# Side-chain edits in a minibinder against a DUF3788 protein

The target is a bacterial protein containing a DUF3788 domain, and the sequence used may cover only one domain. Its binding site combines strands and loops, with aromatic side chains and several lysines and arginines.

Target sequence: MDDISIFPDKLAKPEQKDLIATLGTSYELWTQIEKIVMGKYPAGLSEWNYPGKKYGWSYRIKDKKRAIIYFLPRNKYFKVAFVFGQKATDEIMESTISADIKSELEQATKYAEGRGIRIDVNSSSILPDVRQLIDIKLKY

Starting binder, 68 residues: DVFEPEVVELYKKYFPRHWRYLEDLLARHAASTSARERRRLEREIDQLEFFLSLLWGSAADKEARRRQ

Co-folded model of the target and the binder:
């Protein structure tokens, strides 16, 4: 499965205009999720990172210690990613979050830092789950 | 080729067990002649590389703090 950012060039860090053009109507979903995070954690800091050619540019909102959420831009949609430790994982599994997200979390390899998952955001229907995931991330 | 050289150096410094595991998976993939095993290893490599791509920011944060 191709998991590269729509912004693959290290020398072309994305600007807001690039994001709007690339995401189209999904840009509204991106800003809504940003507002959810910043409303719950106003001290949050945002930044673009370029780990390498395979992944391209990705966006994250973080505190001083860790990322809260990652945004992975695609063509006309995006993904959000999280890393969850075991306590957060257990709470997610007992929640009303959708079975598809729970399945991805169960299948994710567990590392010392936790489990990494990706969630496609291509409609507003996923926003209640994303809001819950943000709440759980901020709790632990 | 997957990660920038400066990123690889920080993974080696702050996440050495993860980096060694990736090296092991890559070596096993290169040595394998089974198409089925190679596909399984490719999935494991992809998962670990994705996870490392998320850790890049944490490695950069650790490096910045160390320089203070």
């Amino acid at each position: 499965m191709d998991d590269i950012s729509i912004f693959p060039d290290k020398l072309a860090k994305p600007e807001q205009k690039d994001l709007i053009a690339t995401l189209g109507t999904s840009y509204e979903l991106w800003t809504q999720i940003e507002k959810i995070v910043m409303g719950k954690y106003p001290a949050g800091l945002s930044e673009w990172n370029y780990p390498g050619k395979k992944y391209g540019w990705s966006y994250r909102i973080k505190d001083k210690k860790r990322a809260i959420i990652y945004f992975l831009p695609r063509n006309k949609y995006f993904k959000v990613a999280f890393v969850f430790g075991q306590k957060a994982t257990d709470e997610i599994m007992e929640s009303t979050i959708s079975a598809d997200i729970k399945s991805e979390l169960e299948q994710a390899t567990k590392y010392a830092e936790g489990r990494g998952i990706r969630i496609d955001v291509n409609s507003s229907s996923i926003l209640p789950d994303v809001r819950q995931l943000i709440d759980i991330k901020l709790k632990y | 080729d997957v990660f920038e050289p400066e990123v690889v150096e920080l993974y080696k410094k702050y996440f050495p067990r993860h980096w060694r595991y990736l090296e092991d998976l890559l070596a096993r993939h290169a040595a394998s002649t089974s198409a089925r095993e190679r596909r399984r290893l490719e999935r494991e490599i992809d998962q670990l590389e994705f996870f490392l791509s998320l850790l890049w920011g944490s490695a950069a944060d650790k490096e910045a703090r160390r320089r203070q």

The binder meets the site mainly through its N-terminal loop and third helix. All structures and binding effects here are computed predictions, and none has been measured. Each design is compared with the reference, the best design up to that point, which is initially the starting binder.

## Design 1: F15→D

Binder F15, in a loop, only grazes target E113. With F15→D, the modelled interaction gets weaker. The aspartate makes no lasting target contact, and binder H18 loses its hydrogen bond to E113. Adding negative charge near that glutamate may be unfavorable.

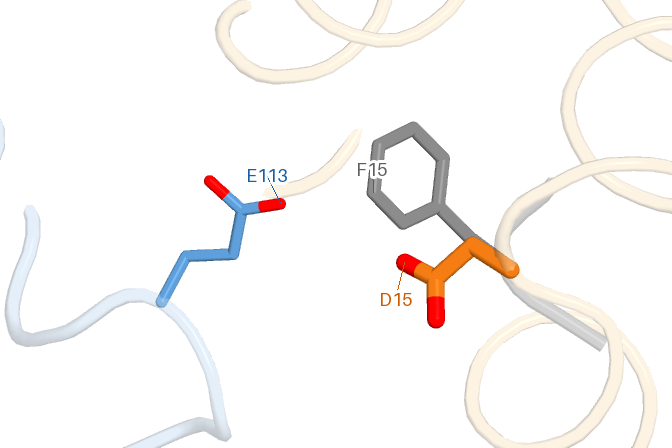
F15→D near target E113, with the old side chain in gray, the new one in orange and target residues in blue. The close-ups each come from a single predicted structure, whose polar contacts are dashed; the description keeps to bonds found in a majority of the models.

## Design 2: D46→E and F50→V

In helix 3, binder D46 forms a salt bridge with target K54, while F50 lies against target Y55, G116 and R118 and makes a backbone hydrogen bond to Y55. The pair brings a predicted loss. E46 gives up the bridge and approaches the like-charged target D3. V50 loses the hydrogen bond and the G116 contact. Either change could be responsible.

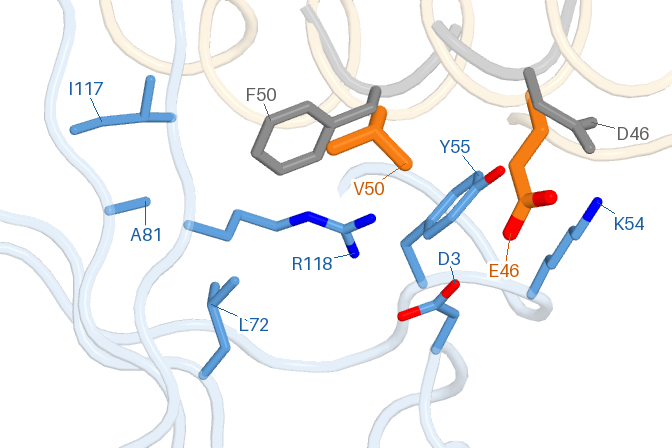
D46→E and F50→V, with target D3, K54, Y55 and R118.

## Design 3: F3→V and F50→W

Binder F3, in the N-terminal loop, rests on target P51 and Y55, and F50 sits against target Y55, G116 and R118. The modelled interaction weakens. W50 additionally reaches target A81 and I117, but V3 disengages, and binder V2 and V7 also lose contacts. A loosened N-terminus may outweigh anything the larger ring offers.

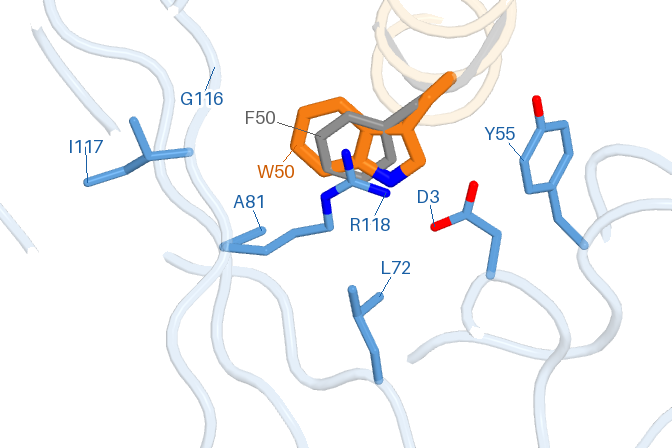
F50→W, with target Y55, A81, G116, I117 and R118.

## Design 4: E4→P and F50→I

Binder loop residue E4 pairs with target K10, touches Y50 and shares a backbone hydrogen bond with P51. Binder F50 contacts target Y55, G116 and R118. The predicted loss is large, and the complex cannot be placed reliably, so its contacts are unknown. Proline lacks both a charge and a backbone NH, and isoleucine lacks a flat ring; either could matter.

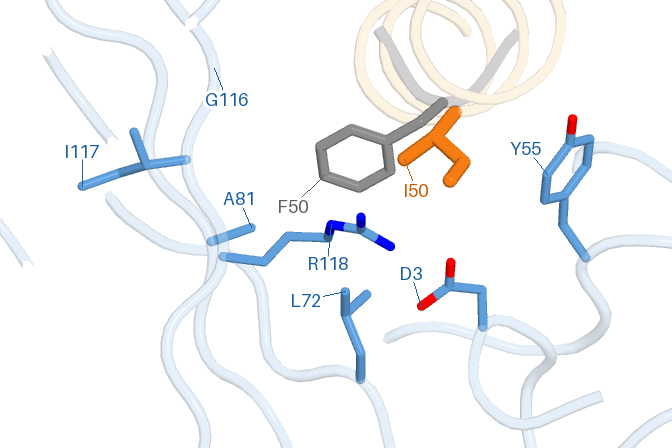
F50→I, with target Y55, G116 and R118.

## Design 5: L55→V

Binder L55, in helix 3, leans against target E113. Shortening it to valine weakens the modelled interaction. V55 just brushes target Y70, and binder F51 loses contact with target G114 and G116. Valine's shorter reach and poorer fit to helices may unsettle the nearby ring.

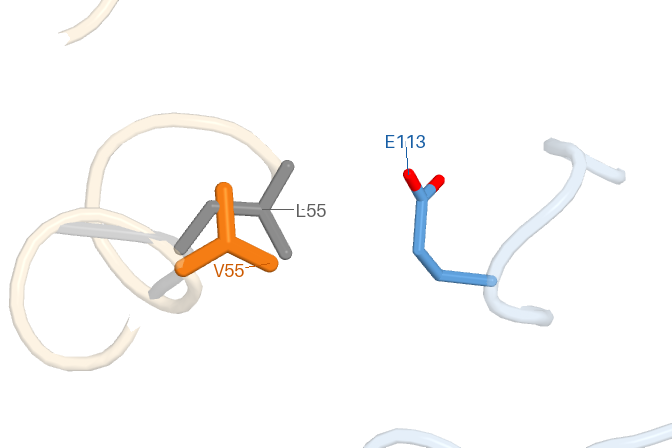
L55→V beside target E113.

## Design 6: V2→F and D61→S

Binder loop residue V2 touches target K54 and makes backbone hydrogen bonds with K53 and K54. In helix 3, binder D61 forms salt bridges with target R60 and K62, though it lies near acidic E47. A predicted loss follows. F2 drops the hydrogen bond to K54, and S61 has no persistent target contact. Losing both salt bridges is a plausible cause, though not isolated here.

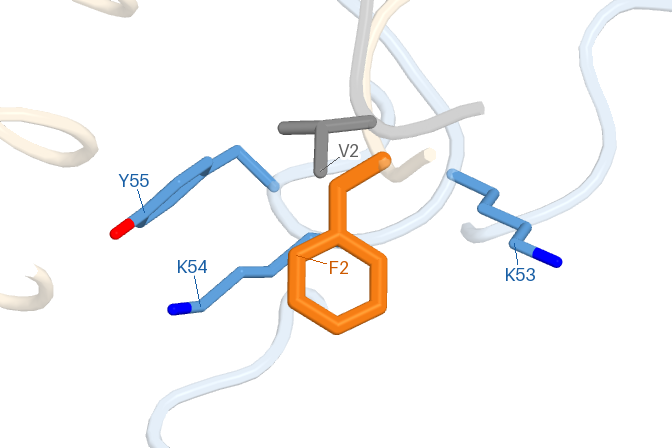
V2→F, with target K53, K54 and Y55.

## Design 7: V2→D and E49→L

Binder V2 lies along target K53 and K54. Binder E49, in helix 3, pairs with K54 and meets target Y55 through packing and a backbone hydrogen bond. The modelled interaction gets much weaker. D2 retains only the backbone bond to K53, and L49 only the packing against Y55. Both positions release K54, suggesting that this lysine is an important anchor.

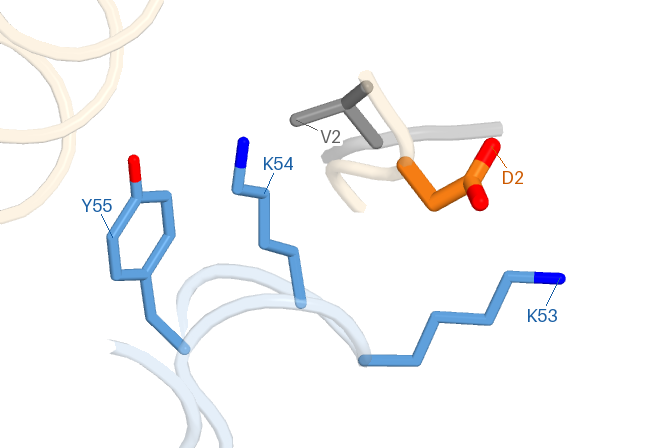
V2→D, with target K53, K54 and Y55.

## Design 8: E4→Y and V7→L

Binder E4 engages target K10, Y50 and P51, and V7, in helix 1, also touches P51. Together the edits give a predicted loss. Both new residues contact P51, and Y4 keeps the backbone bond and the Y50 contact. However, target K10 loses its salt bridges to both binder positions 4 and 6, which added nonpolar surface may not repay.

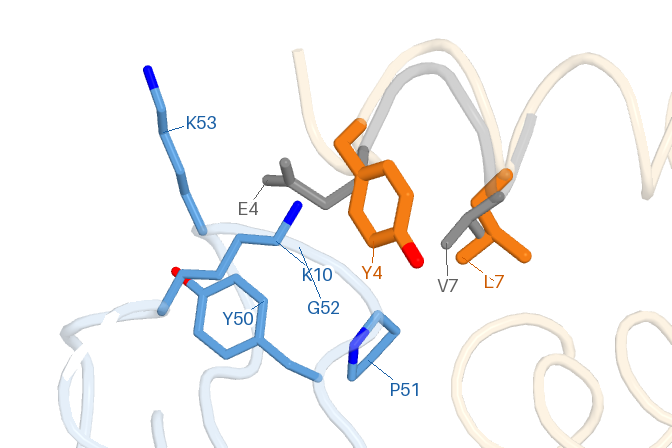
E4→Y and V7→L, with target K10, Y50 and P51.

## Design 9: R17→E and Y21→H

Binder R17 and Y21 sit in helix 2, and neither consistently touches the target. The modelled interaction gets stronger, and this design becomes the reference. The new side chains also stay clear of the target, while binder H18 gains packing against target E113 and binder S53 leaves target P51. These small shifts do not clearly explain the gain.

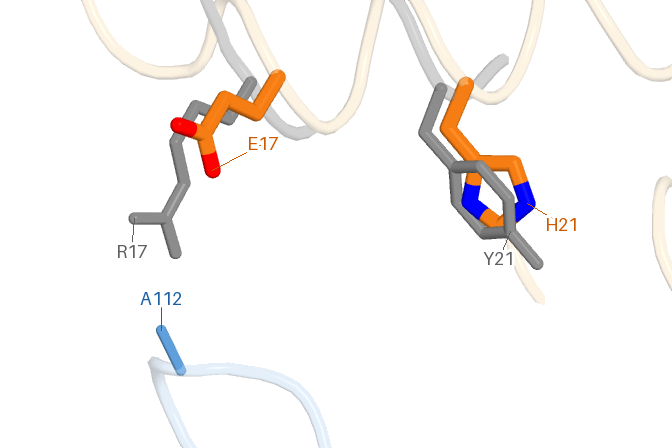
R17→E and Y21→H near target A112.

## Design 10: L48→A

Binder L48, in helix 3, rests against target Y111. Trimming it to alanine yields a predicted gain, and the edit joins the reference. A48 scarcely reaches Y111, but binder H21 now lies against that tyrosine and hydrogen-bonds to it, while H18 loses its recent packing against target E113. The smaller side chain probably lets Y111 settle toward helix 2.

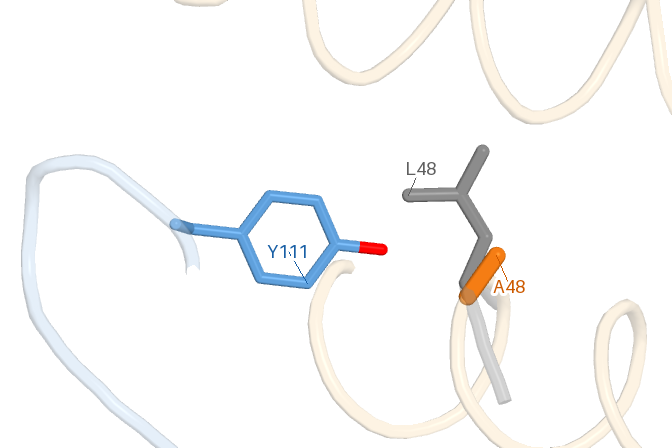
L48→A beside target Y111.

## Design 11: G57→L

Binder G57, in helix 3, makes only glancing contact with target N49 and R60. Leucine here causes a large predicted loss. L57 presses against target R60 and K62, the salt-bridge partners of binder D61. Although those bridges persist, a bulky nonpolar group probably crowds this charged patch.

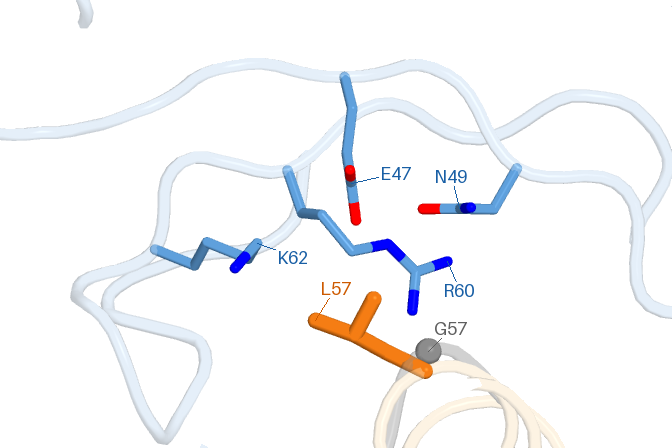
G57→L, with target E47, N49, R60 and K62.

## Design 12: V2→Y and H21→L

In the reference, binder V2 touches target K54 and Y55 and bonds through its backbone to K53. Binder H21 contacts and hydrogen-bonds to target Y111. The modelled interaction becomes far weaker. Y2 loses the Y55 contact, and L21 still touches Y111 but cannot hydrogen-bond through its side chain. Both may contribute, though these modest changes hardly explain the size of the loss.

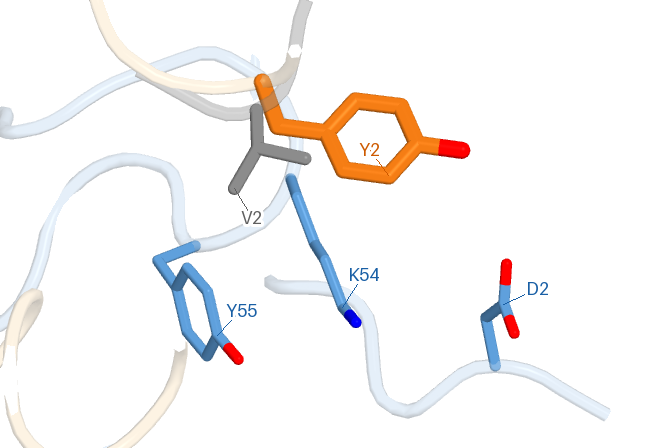
V2→Y, with target D2, K54 and Y55.

## Design 13: F51→I and G57→T

Binder F51, in helix 3, nestles among target V83, Y111, E113 and G116, while G57 skims target N49 and R60. The outcome is a large predicted loss. I51 keeps only V83 and Y111, and binder H21 loses its hydrogen bond to Y111. T57 touches and hydrogen-bonds to R60. An underfilled hollow at 51 and crowding at 57 could both be involved.

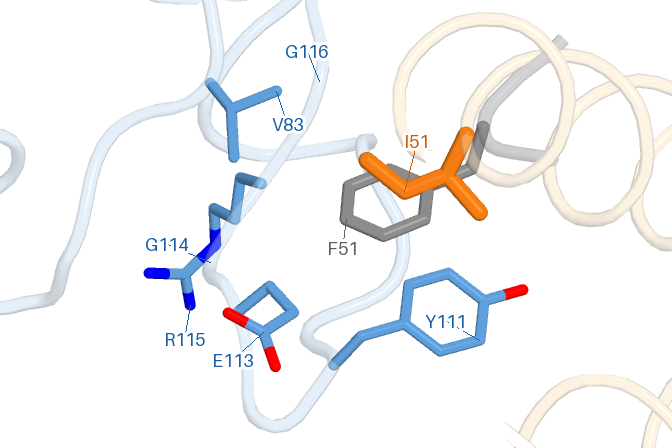
F51→I, with target V83, Y111, E113 and G116.

## Design 14: D1→L and G57→A

Binder D1, at the chain's start, lightly touches target K53 and K54, as G57 does target N49 and R60. The modelled interaction is weaker. L1 brushes only K53, A57 contacts R60, and binder E4 loses its bridge to target K10. Even a methyl group may crowd position 57, but removing an acid near the lysines could also account for the result.

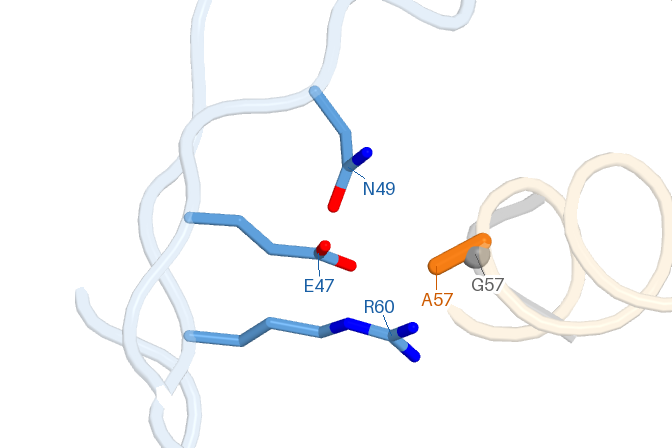
G57→A, with target E47, N49 and R60.

## Design 15: H18→N and F51→I

Binder H18, in helix 2, lies against target Y111 and hydrogen-bonds to E113. Binder F51 contacts both, along with target V83 and G116. This combination gives a predicted loss. N18 keeps the hydrogen bond but leaves Y111, I51 again loses E113 and G116, and the bond from binder H21 to Y111 disappears. Flat rings seem to suit this region, though neither edit is tested alone.

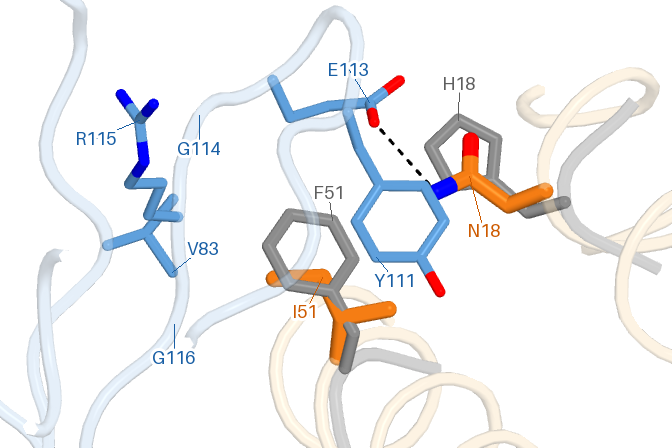
H18→N and F51→I, with target V83, Y111, E113 and G116.

## Design 16: V7→R and F50→P

Binder V7 touches target P51. In the reference, binder F50 covers target A81, G116, I117 and R118 and keeps its backbone hydrogen bond to Y55. The modelled interaction gets much weaker, and no trustworthy binding arrangement emerges. Proline probably distorts helix 3 as well as removing the ring, and arginine may be a poor neighbor for the nearby target lysines.

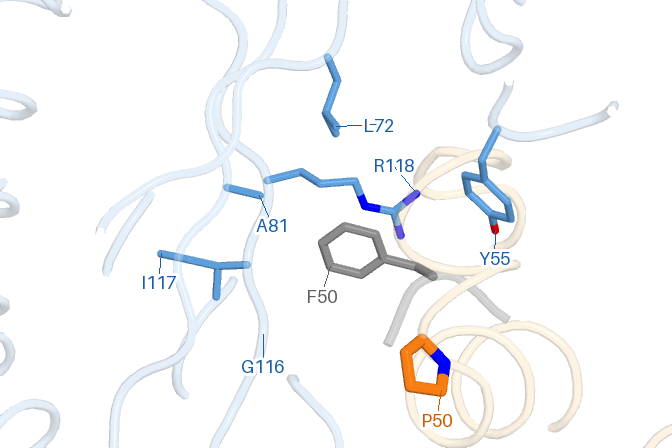
F50→P laid onto the reference pose, with target Y55, A81, G116, I117 and R118.

## Design 17: W56→E and S58→D

In helix 3, binder W56 lies against target N49 and P51, and S58 only just reaches target R60. The pair produces a predicted gain and is carried forward. E56 keeps the P51 contact, and D58 forms a salt bridge with R60. Binder S53 regains target P51, and binder R65 hydrogen-bonds to the backbone of target K64. Better charge matching is a likely reason, though the two edits' shares are unknown.

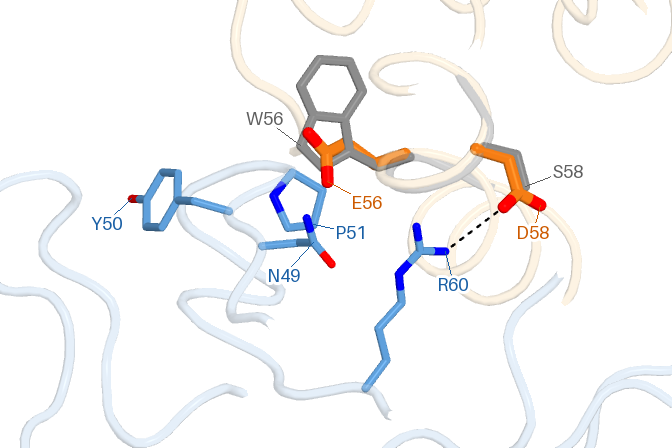
W56→E and S58→D, with target N49, P51 and R60.

## The resulting binder

Design 17 is the best overall, combining R17→E, Y21→H, L48→A, W56→E and S58→D. Its modelled interaction is much stronger than the starting binder's, and its interface is predicted with confidence.

Final sequence: DVFEPEVVELYKKYFPEHWRHLEDLLARHAASTSARERRRLEREIDQAEFFLSLLEGDAADKEARRRQ

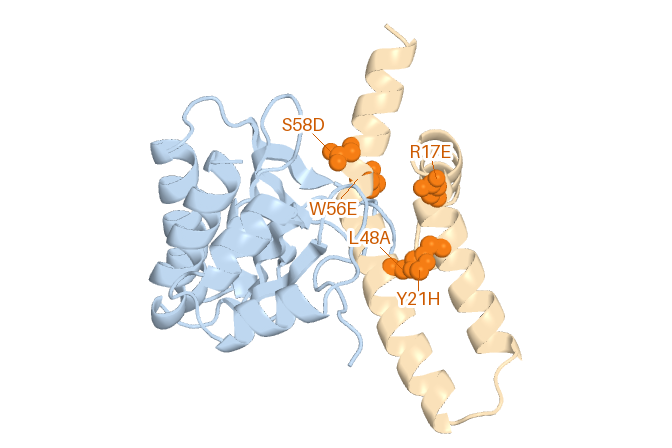
The final complex, with the target in pale blue, the binder in pale orange and side chains that differ from the start as orange spheres.

## What the predictions favor

The predictions favor a central pair of phenylalanines in helix 3: binder F50 against target A81 and G116 to R118, and F51 among target V83, Y111, E113 and G116. Leucines at binder 54 and 55 accompany them. Around target Y111, the favored arrangement is histidines at binder 18 and 21 with a small residue at 48, although the H21 hydrogen bond is absent from the final model. At the N-terminus, binder V2, F3 and V7 cover the target loop spanning P51 to Y55.

Acids suit the basic rim. Binder E4 and E6 pair with target K10, E49 with K54, D46 with R118, D58 with R60, and D61 with R60 and K62.

The predictions argue against bulk at binder 57, where glycine fares best, and against valine at 55 or aspartate at 15. With less certainty, because the edits came in pairs, they also disfavor replacing the central rings or V2, removing the salt-bridging acids, and placing proline at 4 or 50.